Side-chain changes in a minibinder for an HxlR family transcription regulator

The target was an HxlR family transcription regulator with this sequence: MTDTDRLPAWCPGDSWCSITTTASLVGKKWHPVIIHRLLSEGPLGFNALQEEVDGISSKVLSESLDDLEDKQIVSRTIVSEKPVRVEYALTELGQSLEPVVSSMAEWGHQHLDPVDEEAASVV

The starting design was a 75-residue minibinder: SFSNLSPDQLKAIKKMILRFVMYAYYGGGYTEDDVDKMYEKIEADPELKKSFMELMEKLVKNLAPLAERLKKVLQ

Predicted starting complex, target first:
């Protein structure tokens, strides 16, 4: 059963449609944290972004960035040609999600257990 | 409002939003079992339940101005 099989299929044509539409865009495991890191630290190159998202593999990060780019949330910019280097940043649409992503992170901070009180509390 | 949703639909949306919260706060460091445990904790604690419902309403409000733009991206 895929993630799309778990999403609500209904949209009553009011405010609830915005939630299900957003879930279709960014409701994958790594998308919210990638967006959050780009809001805080972007633009970032691939390796720098991977270091900011603890536990993500290169394959999953590459697939996640391709999906976010296809959905116009993230843009890729060539910032050097000798050698070619690229950076990832949020688009204007991606930046517009800041109140949503920040609200979720803030609620998590207030009500979820801390990531780790010792040394592993890095992002 | 949420009054026109079936109980199963409401639960699905609550868990979807809770996953987003946990993705945004923890990144990849949690499991679906953690999501299920937190969902039950929220439903059992009136203060947490109220706070989570307020979050859901805030998300709807913040996303409403973006709704048509987001729909175009999905076409």
């Amino acid at each position: 059963m895929t993630d799309t099989d778990r999403l609500p299929a209904w949209c009553p044509g009011d405010s609830w449609c915005s939630i299900t539409t957003t879930a279709s865009l960014v409701g994958k495991k790594w998308h919210p944290v990638i967006i959050h890191r780009l809001l805080s630290e972007g633009p970032l190159g691939f390796n720098a972004l991977q270091e900011e998202v603890d536990g993500i593999s290169s394959k999953v990060l590459s697939e996640s960035l391709d999906d976010l780019e296809d959905k116009q949330i993230v843009s890729r910019t060539i910032v050097s040609e000798k050698p070619v280097r690229v950076e990832y940043a949020l688009t204007e649409l991606g930046q517009s999600l800041e109140p949503v992503v920040s609200s979720m992170a803030e609620w998590g901070h207030q009500h979820l257990d801390p990531v780790d009180e010792e040394a592993a509390s890095v992002v | 409002s949420f009054s026109n949703l079936s109980p199963d639909q409401l639960k699905a949306i609550k868990k979807m939003i809770l996953r987003f919260v946990m993705y945004a706060y923890y990144g990849g460091g949690y499991t679906e079992d953690d999501v299920d445990k937190m969902y039950e904790k929220i439903e059992a604690d009136p203060e947490l339940k109220k706070s989570f419902m307020e979050l859901m309403e805030k998300l709807v409000k913040n996303l409403a101005p973006l709704a048509e733009r987001l729909k175009k991206v999905l076409q």

All the structures and binding outcomes here came from computation, and none was measured in an experiment.

The first trial made the mutation F52→D in the binder's third helix, where the phenylalanine rested against the target's W107. The binder bearing it was predicted to underperform the parent, meaning the best design so far. The aspartate only grazed W107, and the binder's M38 lost touch with that tryptophan too. A short, charged side chain was probably a poor partner for a broad aromatic ring.

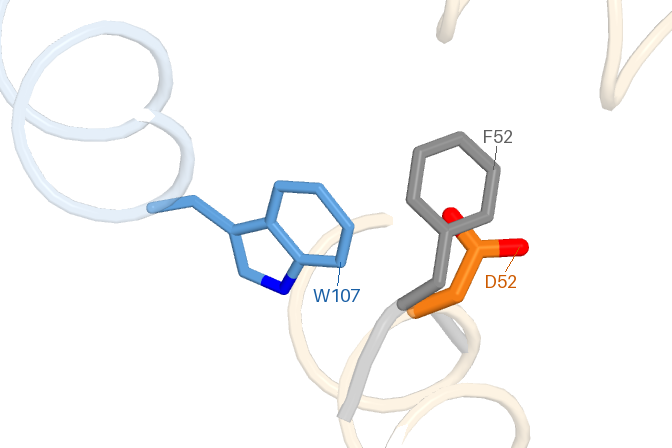
F52→D beside the target's W107, with the old side chain in gray, the new one in orange and the target in blue. These views use one predicted model apiece and draw its polar contacts as dashes; the text follows the consensus of the predictions, so the two can differ.

Farther along that helix, L70→F replaced a leucine that touched the target's L25 and L93. The variant was expected to roughly equal the parent in binding, so the parent stayed. The ring kept both partners and also reached the target's T22 and L97. This patch seemed to have room for a larger hydrophobic group without rewarding it.

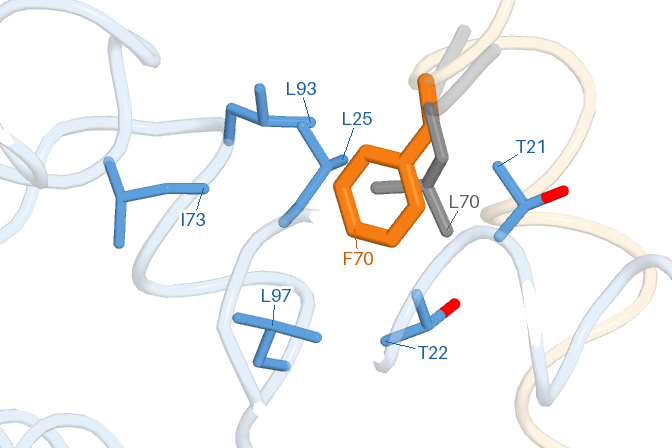
L70→F among the target's T22, L25, L93 and L97.

Trial 3 combined L63→H/L70→I. L63 sat among the target's S18, I19, T22 and V100, while L70 met L25 and L93. By prediction, the pair probably impaired recognition of the target. H63 found no stable partner, and I70 lay against the target's T21 and L25. A polar ring may have suited the largely nonpolar site around position 63 poorly, though the isoleucine could have contributed.

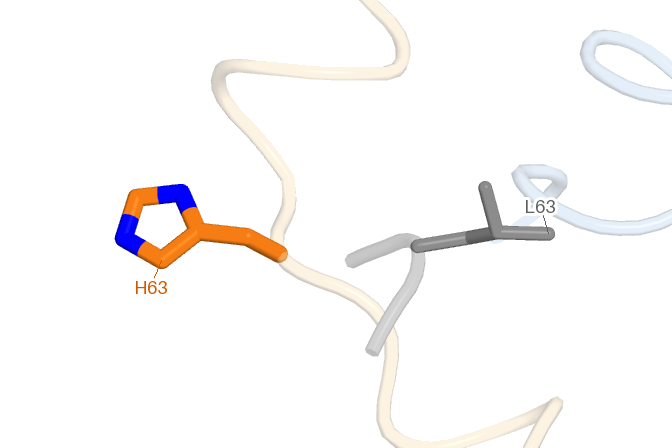
L63→H, with the old binder laid onto the new pose and no target residue near enough to draw.

In the binder's first helix, F20→M changed a ring that lay on the target's A23, G27 and M104. The methionine variant outperformed the parent in predicted binding and was carried forward. M20 touched the same residues, while the binder's A24 gained the target's A105 and its R69 lost a salt bridge to the target's E92. A flexible chain may have fitted the surface at A23 and G27 more comfortably than a rigid ring.

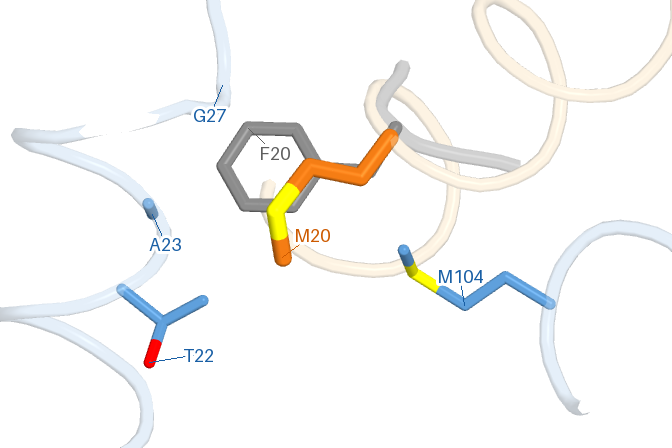
F20→M against the target's A23, G27 and M104.

Next came Y23→F/M56→Q. The tyrosine lay along the target's G27, K28, K29 and P32, and the methionine touched its W16. Given both mutations, the variant was expected to fall short of the parent in binding. F23 kept the tyrosine's contacts, whereas Q56 hardly reached W16. Weaker hydrophobic packing there is a plausible cause, but the missing tyrosine hydroxyl cannot be ruled out.

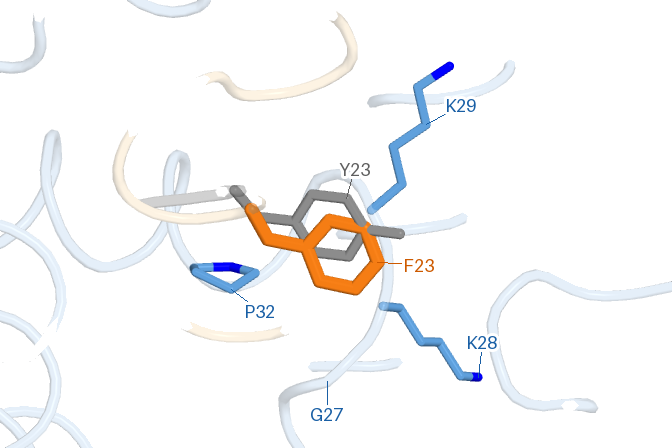
Y23→F alongside the target's G27, K28, K29 and P32.

A24→K lengthened a small binder side chain that touched the target's A105. According to the model, this probably weakened recognition. The lysine reached the target's P32, H36 and V101 as well as A105, and formed a hydrogen bond with H36. The cost of putting a charge in a mostly nonpolar recess may have outweighed the added contact.

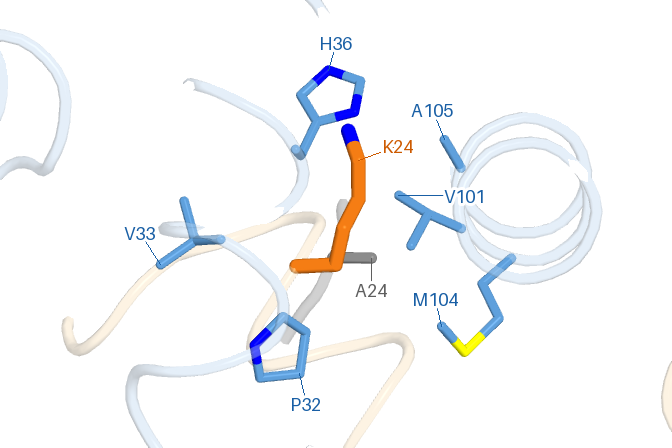
A24→K among the target's P32, H36, V101 and A105.

Trial 7 made M20→Y, at the methionine facing the target's A23, G27 and M104. This binder was computed to underperform the parent. The tyrosine added the target's V26 and P32, but contacts slipped elsewhere, including that of the binder's Y23 with G27. As with the original phenylalanine, a bulky ring here may have kept neighboring side chains from settling.

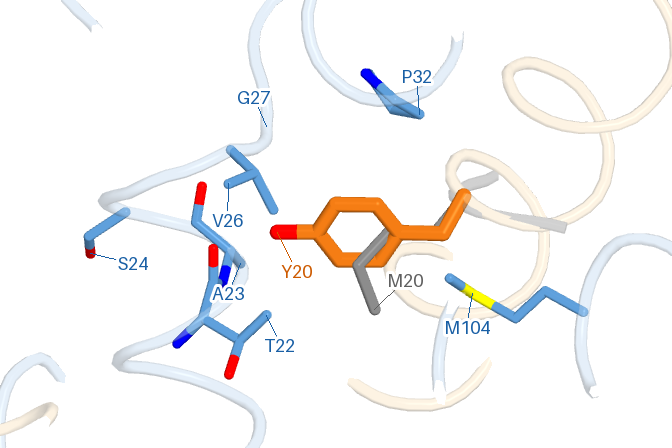
M20→Y near the target's A23, V26, G27, P32 and M104.

L5→F/Y26→F altered two separate sites. L5 touched the target's P12 and W16, while Y26 lay along the target loop from L112 to V115 and hydrogen-bonded to the backbone of D113. The variant was expected to bind about as well as the parent and was not kept. F5 held the same partners, but F26 retained only L112. A new hydrogen bond from the binder's Y25 to the target's H109 may have offset the loss.

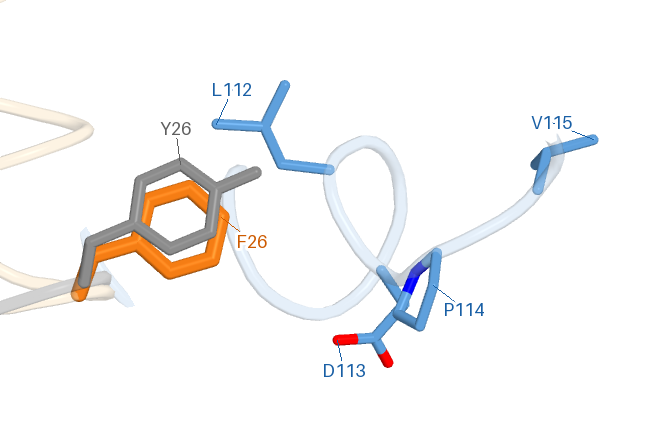
Y26→F beside the target's L112, D113, P114 and V115.

G28→I added a side chain to a binder loop that only brushed the target's K29 and W30. In the model it probably left recognition intact, and the parent was unchanged. The isoleucine settled against W30, but packing at this edge of the interface apparently added little.

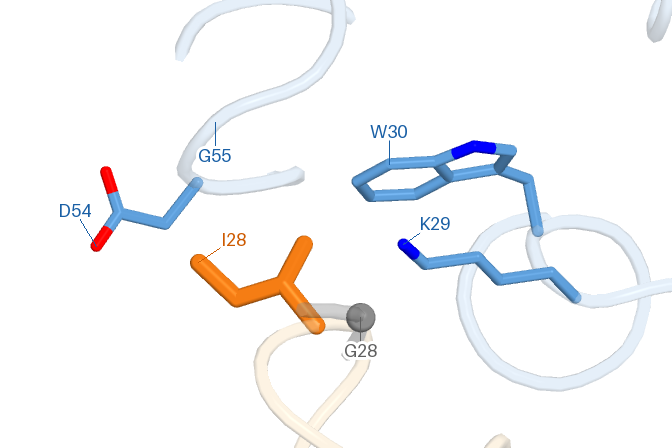
G28→I near the target's K29 and W30.

Near the binder's C-terminus, K71→F replaced a lysine that touched the target's C17. The resulting binder was predicted to outperform the parent and took its place. F71 only skimmed the target's T21 in this structure. Elsewhere, the binder's N4 gained a hydrogen bond to the target's D14, M16 met the target's L7, and R69 recovered its salt bridge. The benefit may have been indirect, since the ring's own contacts did not explain it.

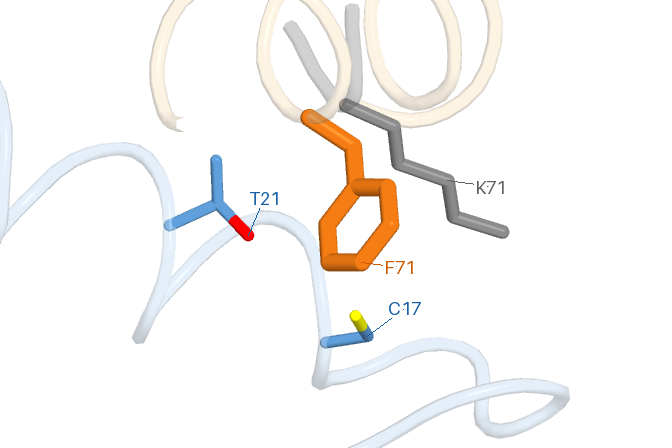
K71→F with the target's C17 and T21.

At the other end of the binder, F2→L trimmed a residue lying against the target's W16 and I19. The variant was expected to match the parent in binding, and F2 was retained. The leucine kept W16 but lost I19, while the binder's V60 also came to touch W16. A smaller hydrophobic group seemed sufficient here.

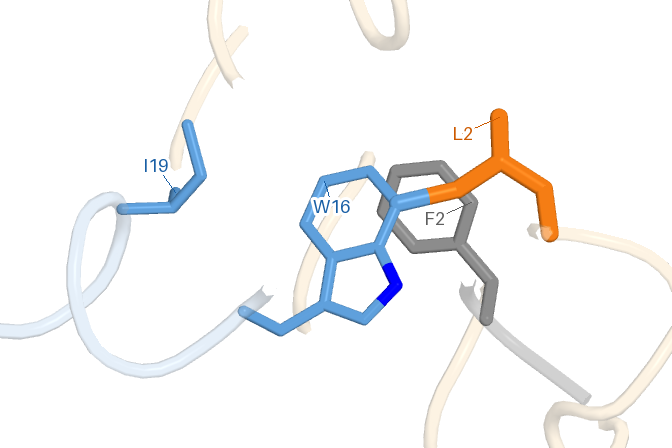
F2→L beside the target's W16 and I19.

Trial 12 paired I17→M/L63→R. Both old residues touched the target's I19, and L63 also met S18, T22 and V100. The prediction was that recognition probably suffered greatly. M17 still reached I19, but R63 had left the leucine's site and touched the target's S15. Neither mutation was tested alone, though this result and the earlier histidine variant both suggest that position 63 needs a nonpolar side chain.

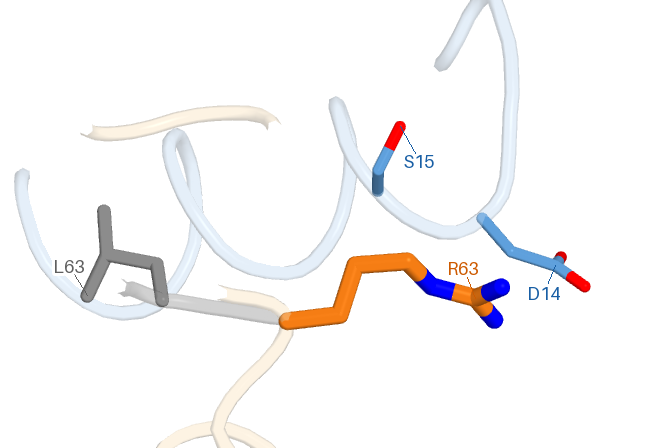
L63→R near the target's D14 and S15, with the old binder laid onto the new pose.

M16→W enlarged a residue of the binder's first helix that contacted the target's L7, T20 and A23. In predicted binding, this design underperformed the parent by a wide margin. The tryptophan kept only A23, and the binder's M20 and Y23 lost their respective contacts with the target's A23 and G27. The large ring probably did not fit and disturbed the packing along the helix.

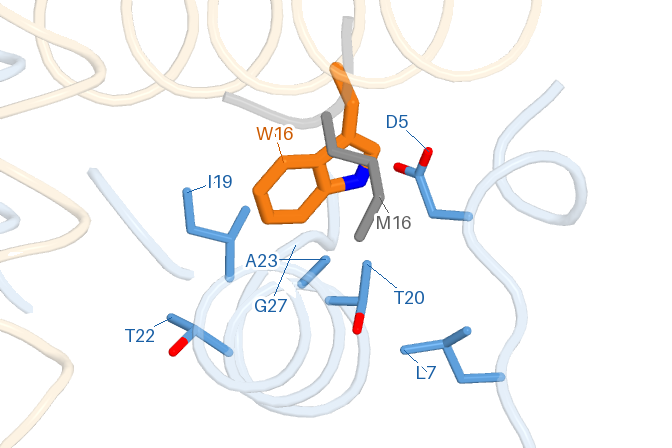
M16→W among the target's L7, I19, T20 and A23.

Y30→V/E32→P changed the binder's loop and the beginning of its second helix, where Y30 had only a glancing contact with the target's K29, and E32 with its M1. The variant was expected to surpass the parent in binding, and both mutations were carried forward. V30 still only grazed K29, and the proline had no steady partner. Farther away, the binder's M16 traded the target's L7 for I19, and L70 gained the target's L97. Proline often suits the start of a helix and may have steadied the binder, but the direct contacts gave no explanation, and neither mutation can be credited alone.

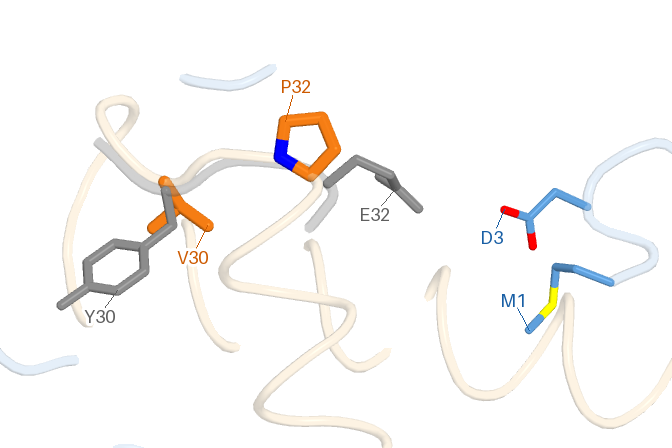
Y30→V/E32→P with the target's M1 and D3.

Trial 15 made M20→S/N62→Y. M20 rested on the target's A23, G27 and M104, and N62 on its P99. As modelled, the pair probably impaired recognition severely. Y62 stayed on P99, whereas S20 held only M104. Serine was likely too short and polar to cover the surface that methionine had filled, although the tyrosine's share is unknown.

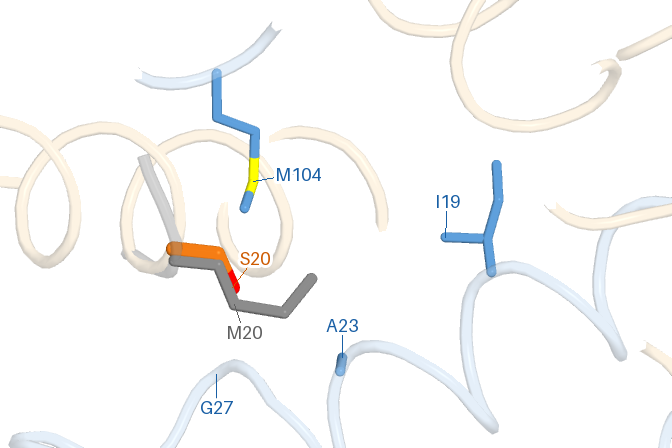
M20→S facing the target's A23, G27 and M104.

Y23→K/G28→P replaced the tyrosine spanning the target's G27, K28, K29 and P32, together with the glycine close to its K29 and W30. The binder bearing both was predicted to do far worse than the parent. P28 leaned on K29 and W30, but K23 made no lasting contact. Losing the ring and placing a positive charge near the target's lysines could explain this, and proline may also have strained the binder's loop.

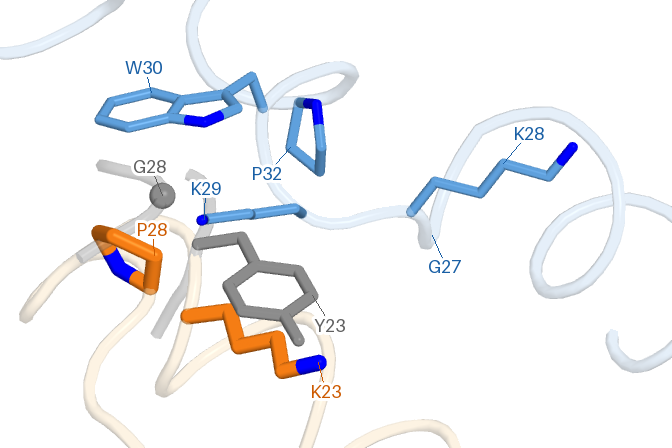
Y23→K/G28→P beside the target's K28, K29, W30 and P32.

V21→F put a ring in place of a valine nestled against the target's M104 and W107. The variant was expected to fall far short of the parent in binding. F21 kept M104 but lost W107, and the binder's A24 came away from the target's A105. Its Q9 and I13 also lost the target's L7, suggesting that extra bulk in a tight space had shifted the first helix.

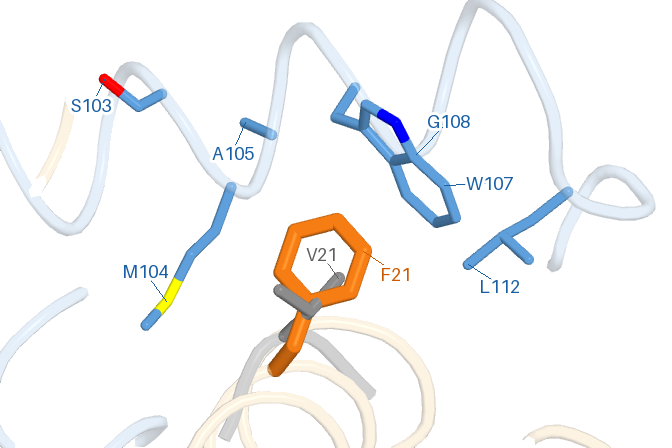
V21→F against the target's M104, A105 and W107.

In A24→L/L70→M, the alanine had touched the target's P32 and A105, and the leucine its L25, L93 and L97. Per the model, recognition was probably preserved, and the parent stayed. L24 extended to the target's H36, V101 and M104, while M70 kept only L25. A gain and a loss may have cancelled out. Still, position 24 appeared to have room, which points to charge more than size as the difficulty with lysine there.

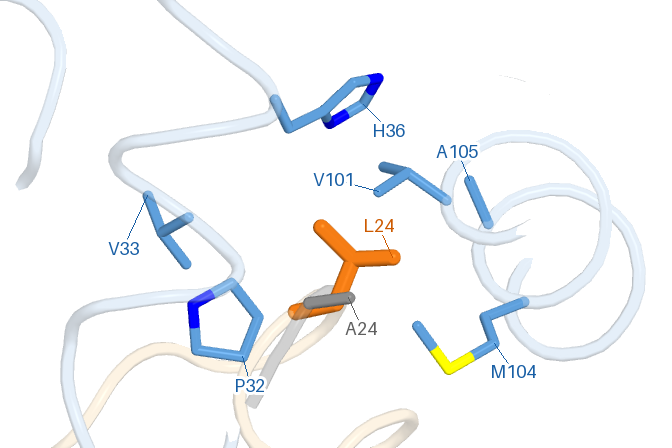
A24→L among the target's P32, H36, V101, M104 and A105.

Y26→L replaced the tyrosine that lay on the target's L112 and V115 and hydrogen-bonded to the D113 backbone. This binder was predicted to perform like the parent and was not adopted. The leucine made no such bond and scarcely touched L112. Together with the earlier phenylalanine variant, this suggested that position 26's hold on the target loop contributed little.

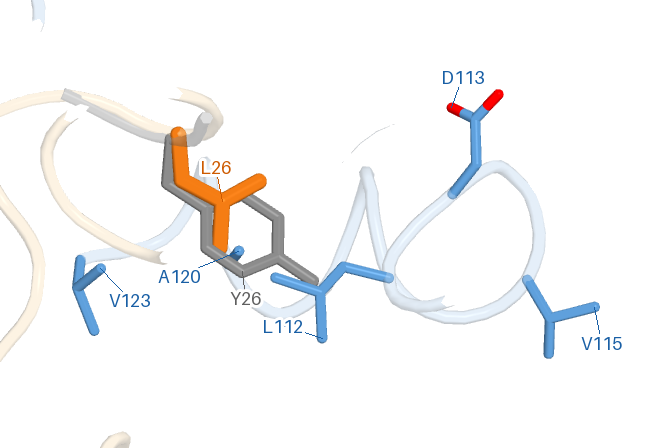
Y26→L beside the target's L112, D113 and V115.

The best design overall came from trial 14 and carried F20→M/Y30→V/E32→P/K71→F. Its predicted binding ranked far above that of the starting design, and its interface was modelled with confidence.

Its sequence was: SFSNLSPDQLKAIKKMILRMVMYAYYGGGVTPDDVDKMYEKIEADPELKKSFMELMEKLVKNLAPLAERLFKVLQ

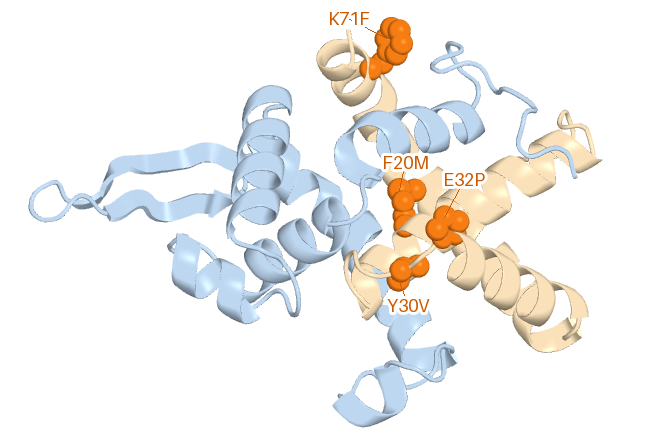
The whole final complex, with the target in pale blue, the binder in pale orange and the side chains that differ from the start as orange spheres.

For this target, the predictions favored a largely hydrophobic face built from the binder's first and third helices, with side chains closely matched to the available space. On the first helix, that meant flexible methionines at 16 and 20 over the target's A23, a compact valine at 21 against the target's M104 and W107, and a tyrosine at 23 along the target's G27, K28, K29 and P32. Position 24 accepted alanine or, in a paired change, leucine. On the third helix, the predictions favored phenylalanine at 52 against the target's W107, leucine at 63 between its I19, T22 and V100, and possibly methionine at 56 near its W16. They also preferred phenylalanine at 71 and the pairing of valine at 30 with proline at 32, for reasons the contacts left unclear.

Binder positions 2, 5, 26, 28 and 70 tolerated some other hydrophobic residues without a predicted gain. The changes to avoid were large rings at 16, 20 and 21 and charged residues like those tried at 24 and 52. Variants with paired mutations also argued against serine at 20, lysine at 23, and polar or charged groups at 63. Touching more of the target was not enough to improve predicted binding, which seemed to depend more on each side chain having the size and polarity its site could accept.